# Shaping a minibinder against UPF0102 protein F4212_12305

The starting design is a helical minibinder of 63 residues, modelled against the bacterial UPF0102 protein F4212_12305. All structures and binding effects described here are computed predictions, not measurements.

Target sequence: MGGVKQNIAKIGETFAADHLKAHGYEILVHNYRFQRGEIDLIAQHGNCIVFVEVKTRRSLKYGFPQHAVTKQKQRQISKIALAYLQTQDIIDTPCRFDVIAIHLSPQFDVLSLEQFENAFDFLPDPDMV

Starting binder: MDREAFFRAWRGNELLMMALLEWKMERLGMSEEAQRAVREALEEAFRRGDAEAYLRILRSFRR

Predicted complex (target, then binder):
Amino acid sequence: MGGVKQNIAKIGETFAADHLKAHGYEILVHNYRFQRGEIDLIAQHGNCIVFVEVKTRRSLKYGFPQHAVTKQKQRQISKIALAYLQTQDIIDTPCRFDVIAIHLSPQFDVLSLEQFENAFDFLPDPDMV
Amino acid sequence: MDREAFFRAWRGNELLMMALLEWKMERLGMSEEAQRAVREALEEAFRRGDAEAYLRILRSFRR
């Protein structure tokens, strides 16, 4: 059973992937899972691997300019990104963490889409070292 | 890759790069002394802005 929030997130991820492809990115992985977490999109832009968190909202209200990712989520994404790079044996390719914020109308029209490059830096979990 | 692009690409992710490198060096069975020497060489190359030396060291661990 998929909830409305799950459907909204999937729709947002599709818009985000299309946006990235239109801007010269190659999508490497959709919904990369590691342990109990996931990264929404992993893409490549030139010689850079980009880990993307997609934040999707559907409402009539003007949204807050909120693209911030909590420290806990940053640690989770960072851990998954490290696992991805280790699995691919990638050690000499620059990486970054982006956020794509999408606001949908109740009719699922894209009211806004904004990509925040380098939204956060790698954040290791202090208890896991 | 030019110096500006190199330093912009790695400046925010030094900890990630070091975590990957340490993982790789352990897989290769390197001694603690050898690992420290590599880490110091990378730090020195980064500090002096020598992108070619930095990448040469990283690429020596490829495969």
């Amino acid at each position: 059973m998929g909830g409305v929030k799950q459907n909204i997130a999937k729709i947002g991820e599709t818009f985000a992937a299309d946006h990235l492809k239109a801007h010269g990115y190659e999508i490497l992985v959709h919904n990369y899972r590691f342990q109990r977490g996931e990264i929404d999109l992993i893409a490549q832009h030139g010689n850079c691997i980009v880990f993307v968190e997609v934040k999707t909202r559907r409402s009539l209200k003007y949204g807050f300019p909120q693209h911030a990712v909590t420290k806990q989520k940053q640690r989770q994404i960072s851990k998954i990104a490290l696992a991805y790079l280790q699995t691919q044996d990638i050690i000499d390719t620059p990486c970054r963490f982006d956020v794509i914020a999408i606001h949908l109308s109740p009719q699922f029209d894209v009211l806004s889409l904004e990509q925040f490059e380098n939204a956060f830096d790698f954040l290791p979990d202090p208890d896991m070292v | 890759m030019d110096r500006e692009a190199f330093f912009r690409a790695w400046r925010g992710n030094e900890l990630l790069m070091m975590a990957l490198l340490e993982w790789k060096m352990e897989r290769l069975g390197m001694s603690e002394e050898a690992q420290r020497a590599v880490r110091e060489a990378l730090e020195e190359a980064f500090r002096r802005g020598d992108a070619e030396a930095y990448l040469r060291i990283l690429r020596s661990f490829r495969r």

The binder's second helix lays L16, A19, L20 and W23 along a target helix bearing L82, L85 and Q86, while binder L15 meets target F122 and P124. From the first helix, A9 and W10 rest on the target loop spanning D89 to P94, and binder N13 hydrogen-bonds to the backbone of target C95 just beyond it. Salt bridges join binder K24 to target D89, and binder R59 and R62 to target D92.

Each variant changes the binder, beginning from the current lead, the best design so far.

## 1. A9W/W10T

Q: What happens when the first helix's tryptophan moves one position earlier?

A: A9W/W10T is predicted to impair binding. W9 keeps alanine's contact with target P94 and hydrogen-bonds to the target C95 backbone, but binder N13 loses its bond there. T10 gives up the packing on target D92, T93 and P94, which the new contacts apparently cannot replace.

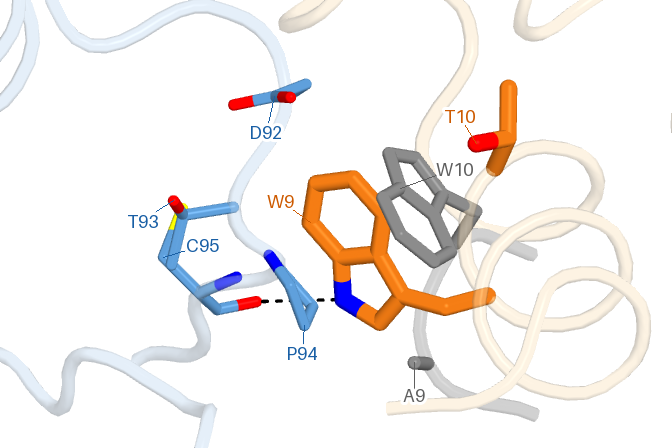
A9W/W10T beside target D92 to C95, with old side chains gray, new ones orange and target residues blue. These views use one predicted model apiece and draw its polar contacts as dashes; the description keeps to bonds found in a majority of the models.

## 2. N13F/L15M

Q: How do phenylalanine in the loop and methionine in the second helix fare?

A: N13F/L15M is a poorer predicted binder. Neither new residue can be placed reliably. Phenylalanine lacks the polar side chain that N13 offers the target C95 backbone, a plausible cost, though replacing L15 against target F122 and P124 may also matter.

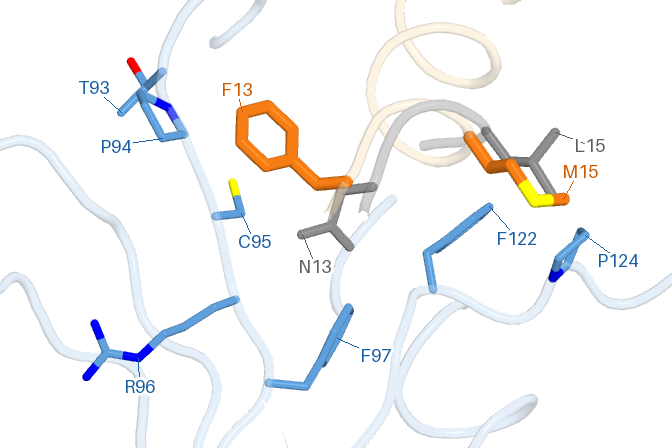
N13F/L15M with target C95, F122 and P124.

## 3. A19S/L58F

Q: What comes of serine in the second helix and phenylalanine in the fourth?

A: A19S/L58F leaves predicted binding about the same, so the starting design stays. S19 only grazes target L82, where alanine packs, and position 58 shifts from target D92 to I91. Binder R59 loses its salt bridge while R63 gains one with target D89, so the effects may cancel.

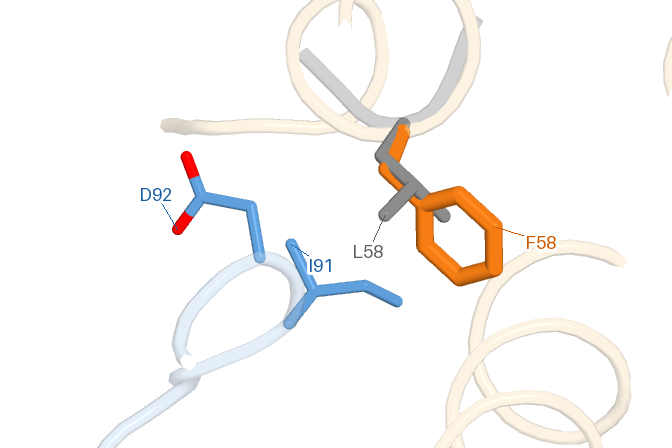
L58F with target I91 and D92.

## 4. W10Y/W23S

Q: What if the interface tryptophans become tyrosine and serine?

A: W10Y/W23S is predicted to bind far better and becomes the current lead. Y10 retains packing on target P94 and adds a hydrogen bond to the target D92 backbone, against which residue binder M17 also settles. Tyrosine's hydroxyl plausibly suits this loop's accessible backbone. S23 loses most of the contact with target Q86, but the two changes' effects cannot be separated.

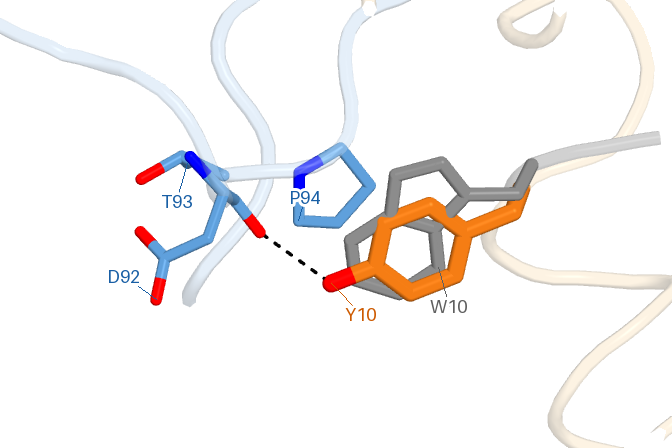
W10Y with target D92, T93 and P94.

## 5. Y10L/R59Y

Q: How does replacing two partners of target D92 affect the design?

A: Y10L/R59Y brings a large predicted loss. The resulting geometry is uncertain. Chemically, leucine cannot make Y10's hydrogen bond to the target backbone, and neutral tyrosine cannot make R59's salt bridge.

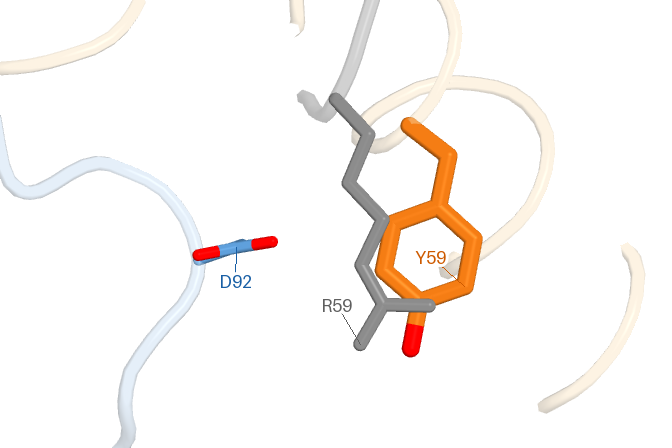
R59Y with target D92.

## 6. S23Y/F61L

Q: What follows from adding a ring at 23 and removing one at 61?

A: S23Y/F61L is expected to reduce affinity sharply. Y23 lies against target Q86 more fully than serine, and L61 brushes target I91. Elsewhere, binder Y10 loses both its hydrogen bond and its contact with target P94, which may outweigh the local additions.

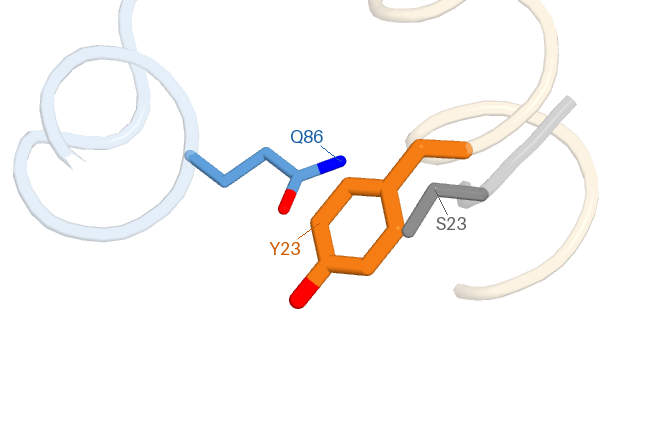
S23Y with target Q86.

## 7. N13T/L15T

Q: What does threonine do at both 13 and 15?

A: N13T/L15T is predicted to bind worse. T13 preserves the bond to the target C95 backbone and adds packing on target C95 and F97, while binder G12 bonds to the target F122 backbone. However, the shorter T15 lets go of target P124, and binder M17 leaves target D92. That lost packing may be the greater effect.

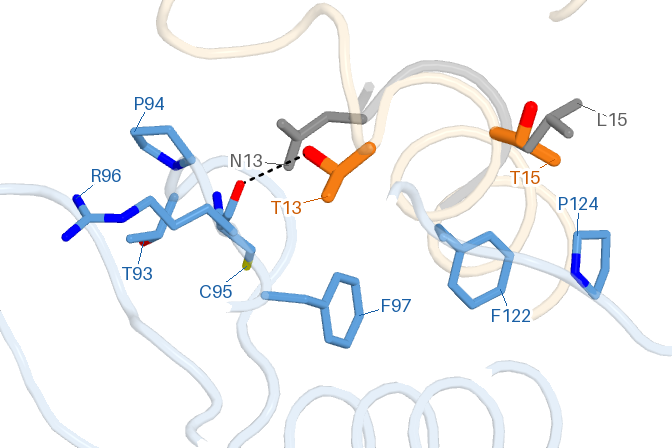
N13T/L15T with target C95, F97, F122 and P124.

## 8. M17Y/F61Y

Q: How does the design respond to tyrosines in the second and fourth helices?

A: M17Y/F61Y is predicted to improve binding, and both changes are carried forward. Where methionine simply rests on target D92, Y17 packs against target I91 and T93 and hydrogen-bonds to the backbone of T93 and C95. Binder N13 also gains a bond to the target F122 backbone. Position 61 makes no lasting contact either way, so Y17 is the likelier contributor, though it is not tested alone.

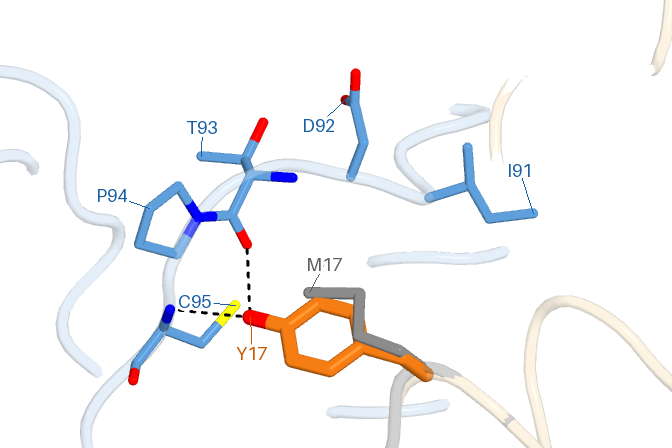
M17Y with target I91 to C95.

## 9. A9V/L55I

Q: What is the effect of beta-branched side chains at 9 and 55?

A: A9V/L55I is a much poorer predicted binder. V9 meets target P94 as alanine does, and I55 loses only a faint touch on target D92. The cost may be indirect: binder Y10 stops packing against target D92, and binder Y17 and L58 come off target I91.

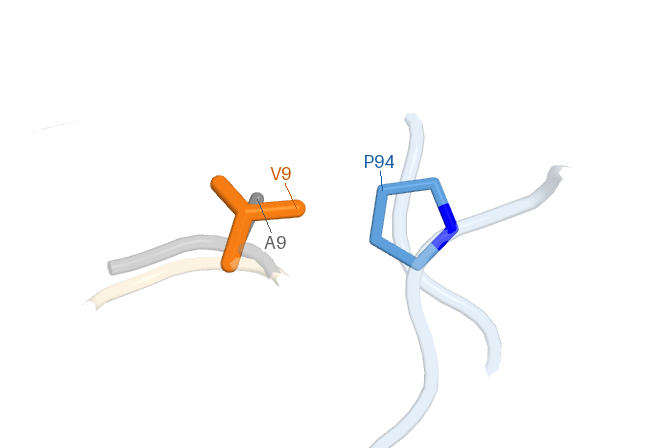
A9V with target P94.

## 10. Y10V/L16V/R59K

Q: What happens when three interface side chains get smaller?

A: Y10V/L16V/R59K is predicted to impair binding severely, and no dependable arrangement emerges. Valine lacks Y10's hydroxyl and may be too short to span target L82, L85, C95 and F122 as L16 does. Lysine keeps R59's charge, but its share in the result is unknown.

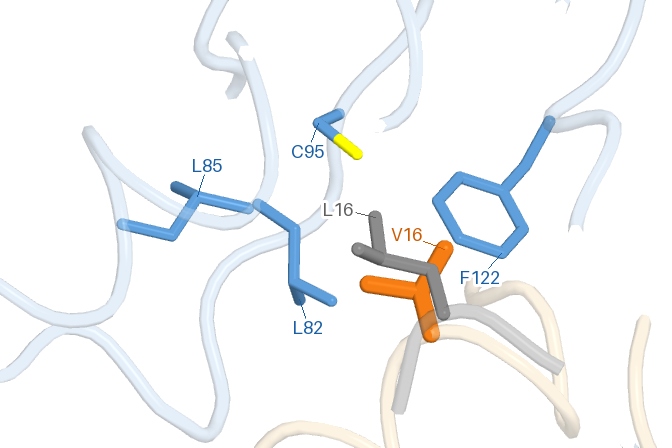
L16V with target L82, L85, C95 and F122.

## 11. Y17W/L20I

Q: How do a larger ring and a leucine isomer behave in the second helix?

A: Y17W/L20I is predicted to bind far worse. W17 still covers target I91 and T93 but lacks tyrosine's backbone hydrogen bonds, and binder N13 loses target F122. I20 keeps its hydrophobic partners while dropping target Q86. This suggests that aromatic packing at 17 is no substitute for the polar contacts.

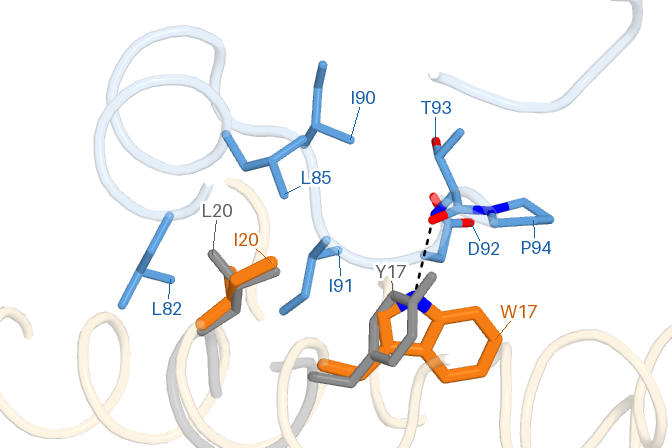
Y17W/L20I with target L82, L85, I91 and T93.

## 12. Y17M/L20Q

Q: What about flexible side chains at the same positions?

A: A large predicted loss follows from Y17M/L20Q, with no trustworthy placement to explain it. Methionine cannot reproduce Y17's hydrogen bonds, and glutamine would put a polar amide where L20 meets the hydrophobic target residues L82, L85 and I91.

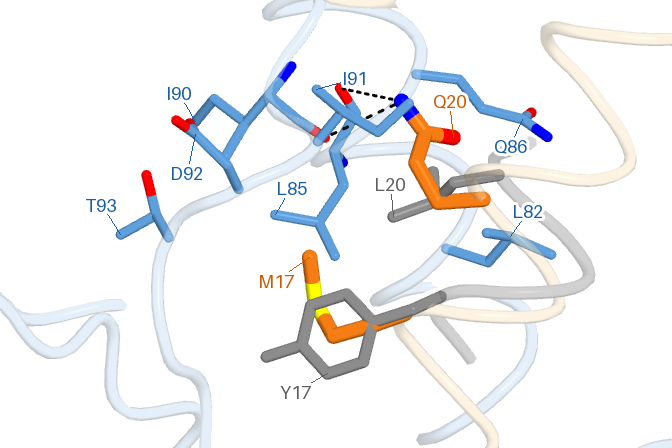
Y17M/L20Q with target L82, L85, Q86, I91 and T93.

## 13. Y10W/G12S/L55Y

Q: What if tryptophan returns to 10, alongside serine at 12 and tyrosine at 55?

A: Y10W/G12S/L55Y is expected to reduce affinity greatly. W10 fails to hold the target loop, binder R59 loses its salt bridge to target D92, and positions 12 and 55 remain marginal contacts. Tryptophan does pack here in the starting design, so its fit probably depends on its surroundings.

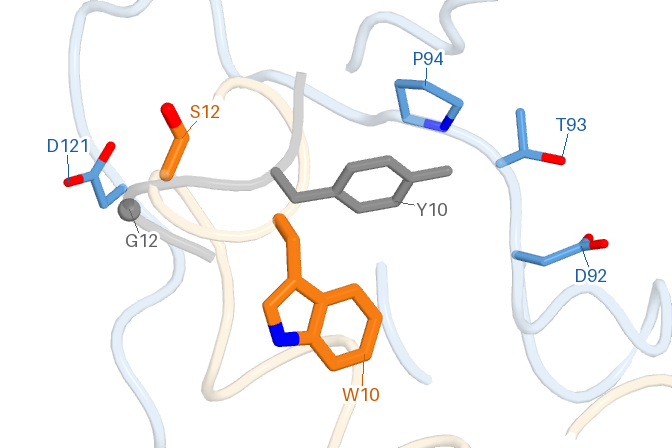
Y10W/G12S with target D92, T93, P94 and D121.

## 14. G12S/L21F

Q: How does the same loop serine fare with phenylalanine at 21?

A: G12S/L21F is a far poorer predicted binder. S12 contacts target D121 more fully than glycine, but F21 only skims target I91, where leucine packs. Binder Y10, L16 and Y17 each lose some packing, suggesting that added bulk unsettles the interface.

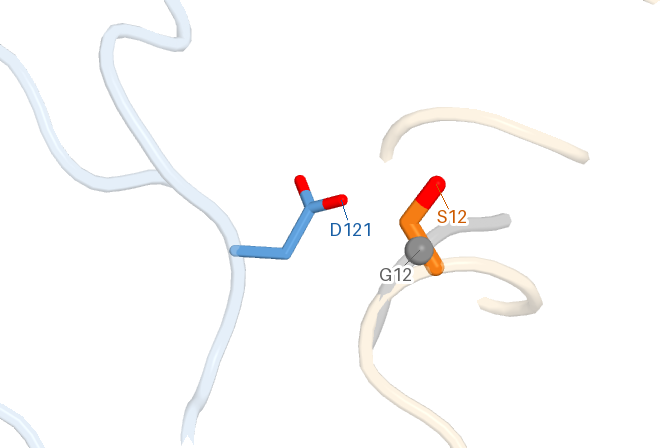
G12S with target D121.

## 15. E14D/Y61L

Q: What comes of changing two residues with no lasting target contact?

A: E14D/Y61L is predicted to bind much worse. D14 stays clear of the target, while L61 moves onto target I91. Binder Y17 loses that same residue and its bond to the target T93 backbone, so the new contact may come at the expense of more useful ones.

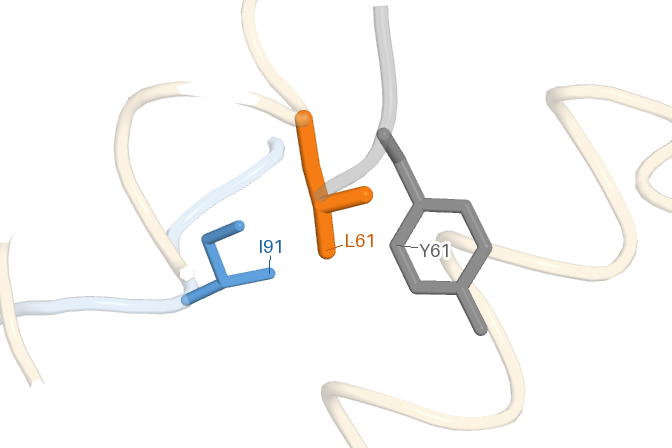
Y61L with target I91.

## 16. F7Y/S23W/L28R

Q: What happens when tryptophan returns to 23 with two changes outside the interface?

A: F7Y/S23W/L28R is expected to enhance affinity and becomes the current lead. Serine, which by now hydrogen-bonds to target Q86, gives way to a broad ring lying against it, and binder L20 leaves that residue. Neither Y7 nor R28 holds on to the target, and the contacts do not reveal which change helps.

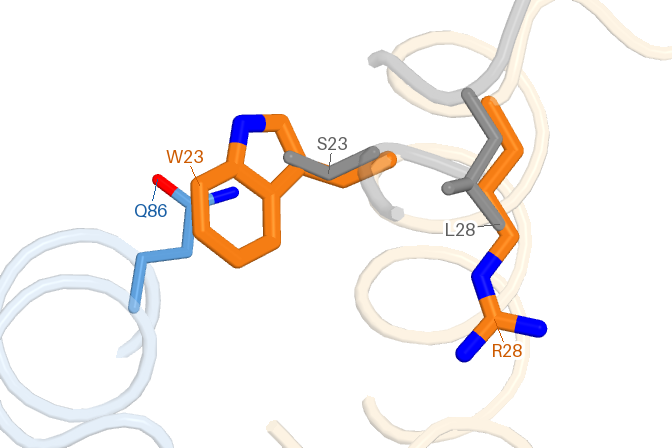
S23W/L28R with target Q86.

## 17. L15P/Y17G

Q: What do proline and glycine do in the second helix?

A: L15P/Y17G produces a steep predicted loss. P15 keeps target F122 but not P124, and G17 forfeits all of tyrosine's packing and hydrogen bonds. Both residues can also destabilize helices, which may add to the cost.

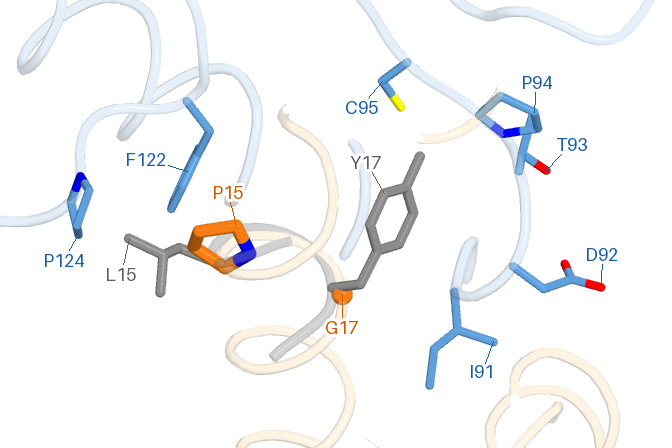
L15P/Y17G with target I91 to C95, F122 and P124.

## The final design and what the target wants

Variant 16 is the best overall, carrying F7Y/W10Y/M17Y/L28R/F61Y relative to the start, with W23 restored. It is predicted to bind far better than the starting design, and its interface is modelled with confidence.

Final binder: MDREAFYRAYRGNELLYMALLEWKMERRGMSEEAQRAVREALEEAFRRGDAEAYLRILRSYRR

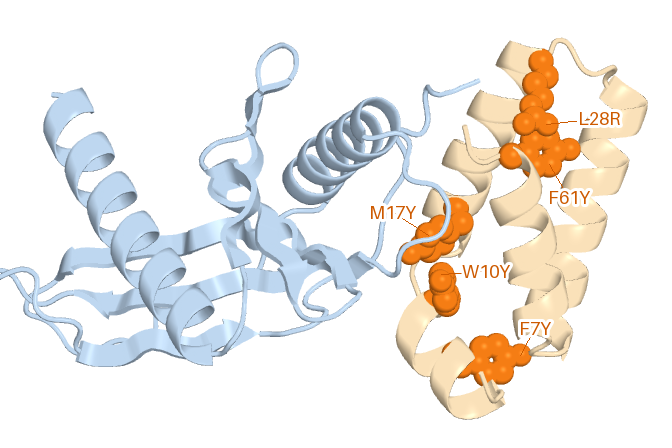
The final complex, with the target pale blue, the binder pale orange and side chains that differ from the start as orange spheres.

The predictions favor tyrosines at binder positions 10 and 17, which combine packing on the target loop with hydrogen bonds to the backbone of target D92, T93 and C95. A small polar residue, binder N13, extends this bonding to target F122. Leucines at 15, 16 and 20 cover the hydrophobic surface formed by target L82, L85, I91, F122 and P124, while positively charged K24, R59 and R62 pair with target D89 and D92. Position 23 appears more tolerant, since serine and tryptophan each occur in a predicted gain.

The predictions disfavor variants that replace either tyrosine, shorten the leucines or make them polar, or introduce serine at 12 or leucine at 61, although these changes always come with others. An added contact is not enough: a salt bridge from binder R27 to target D89 appears repeatedly in poorer predicted binders. The favored designs keep the backbone hydrogen bonds and the packing around them intact.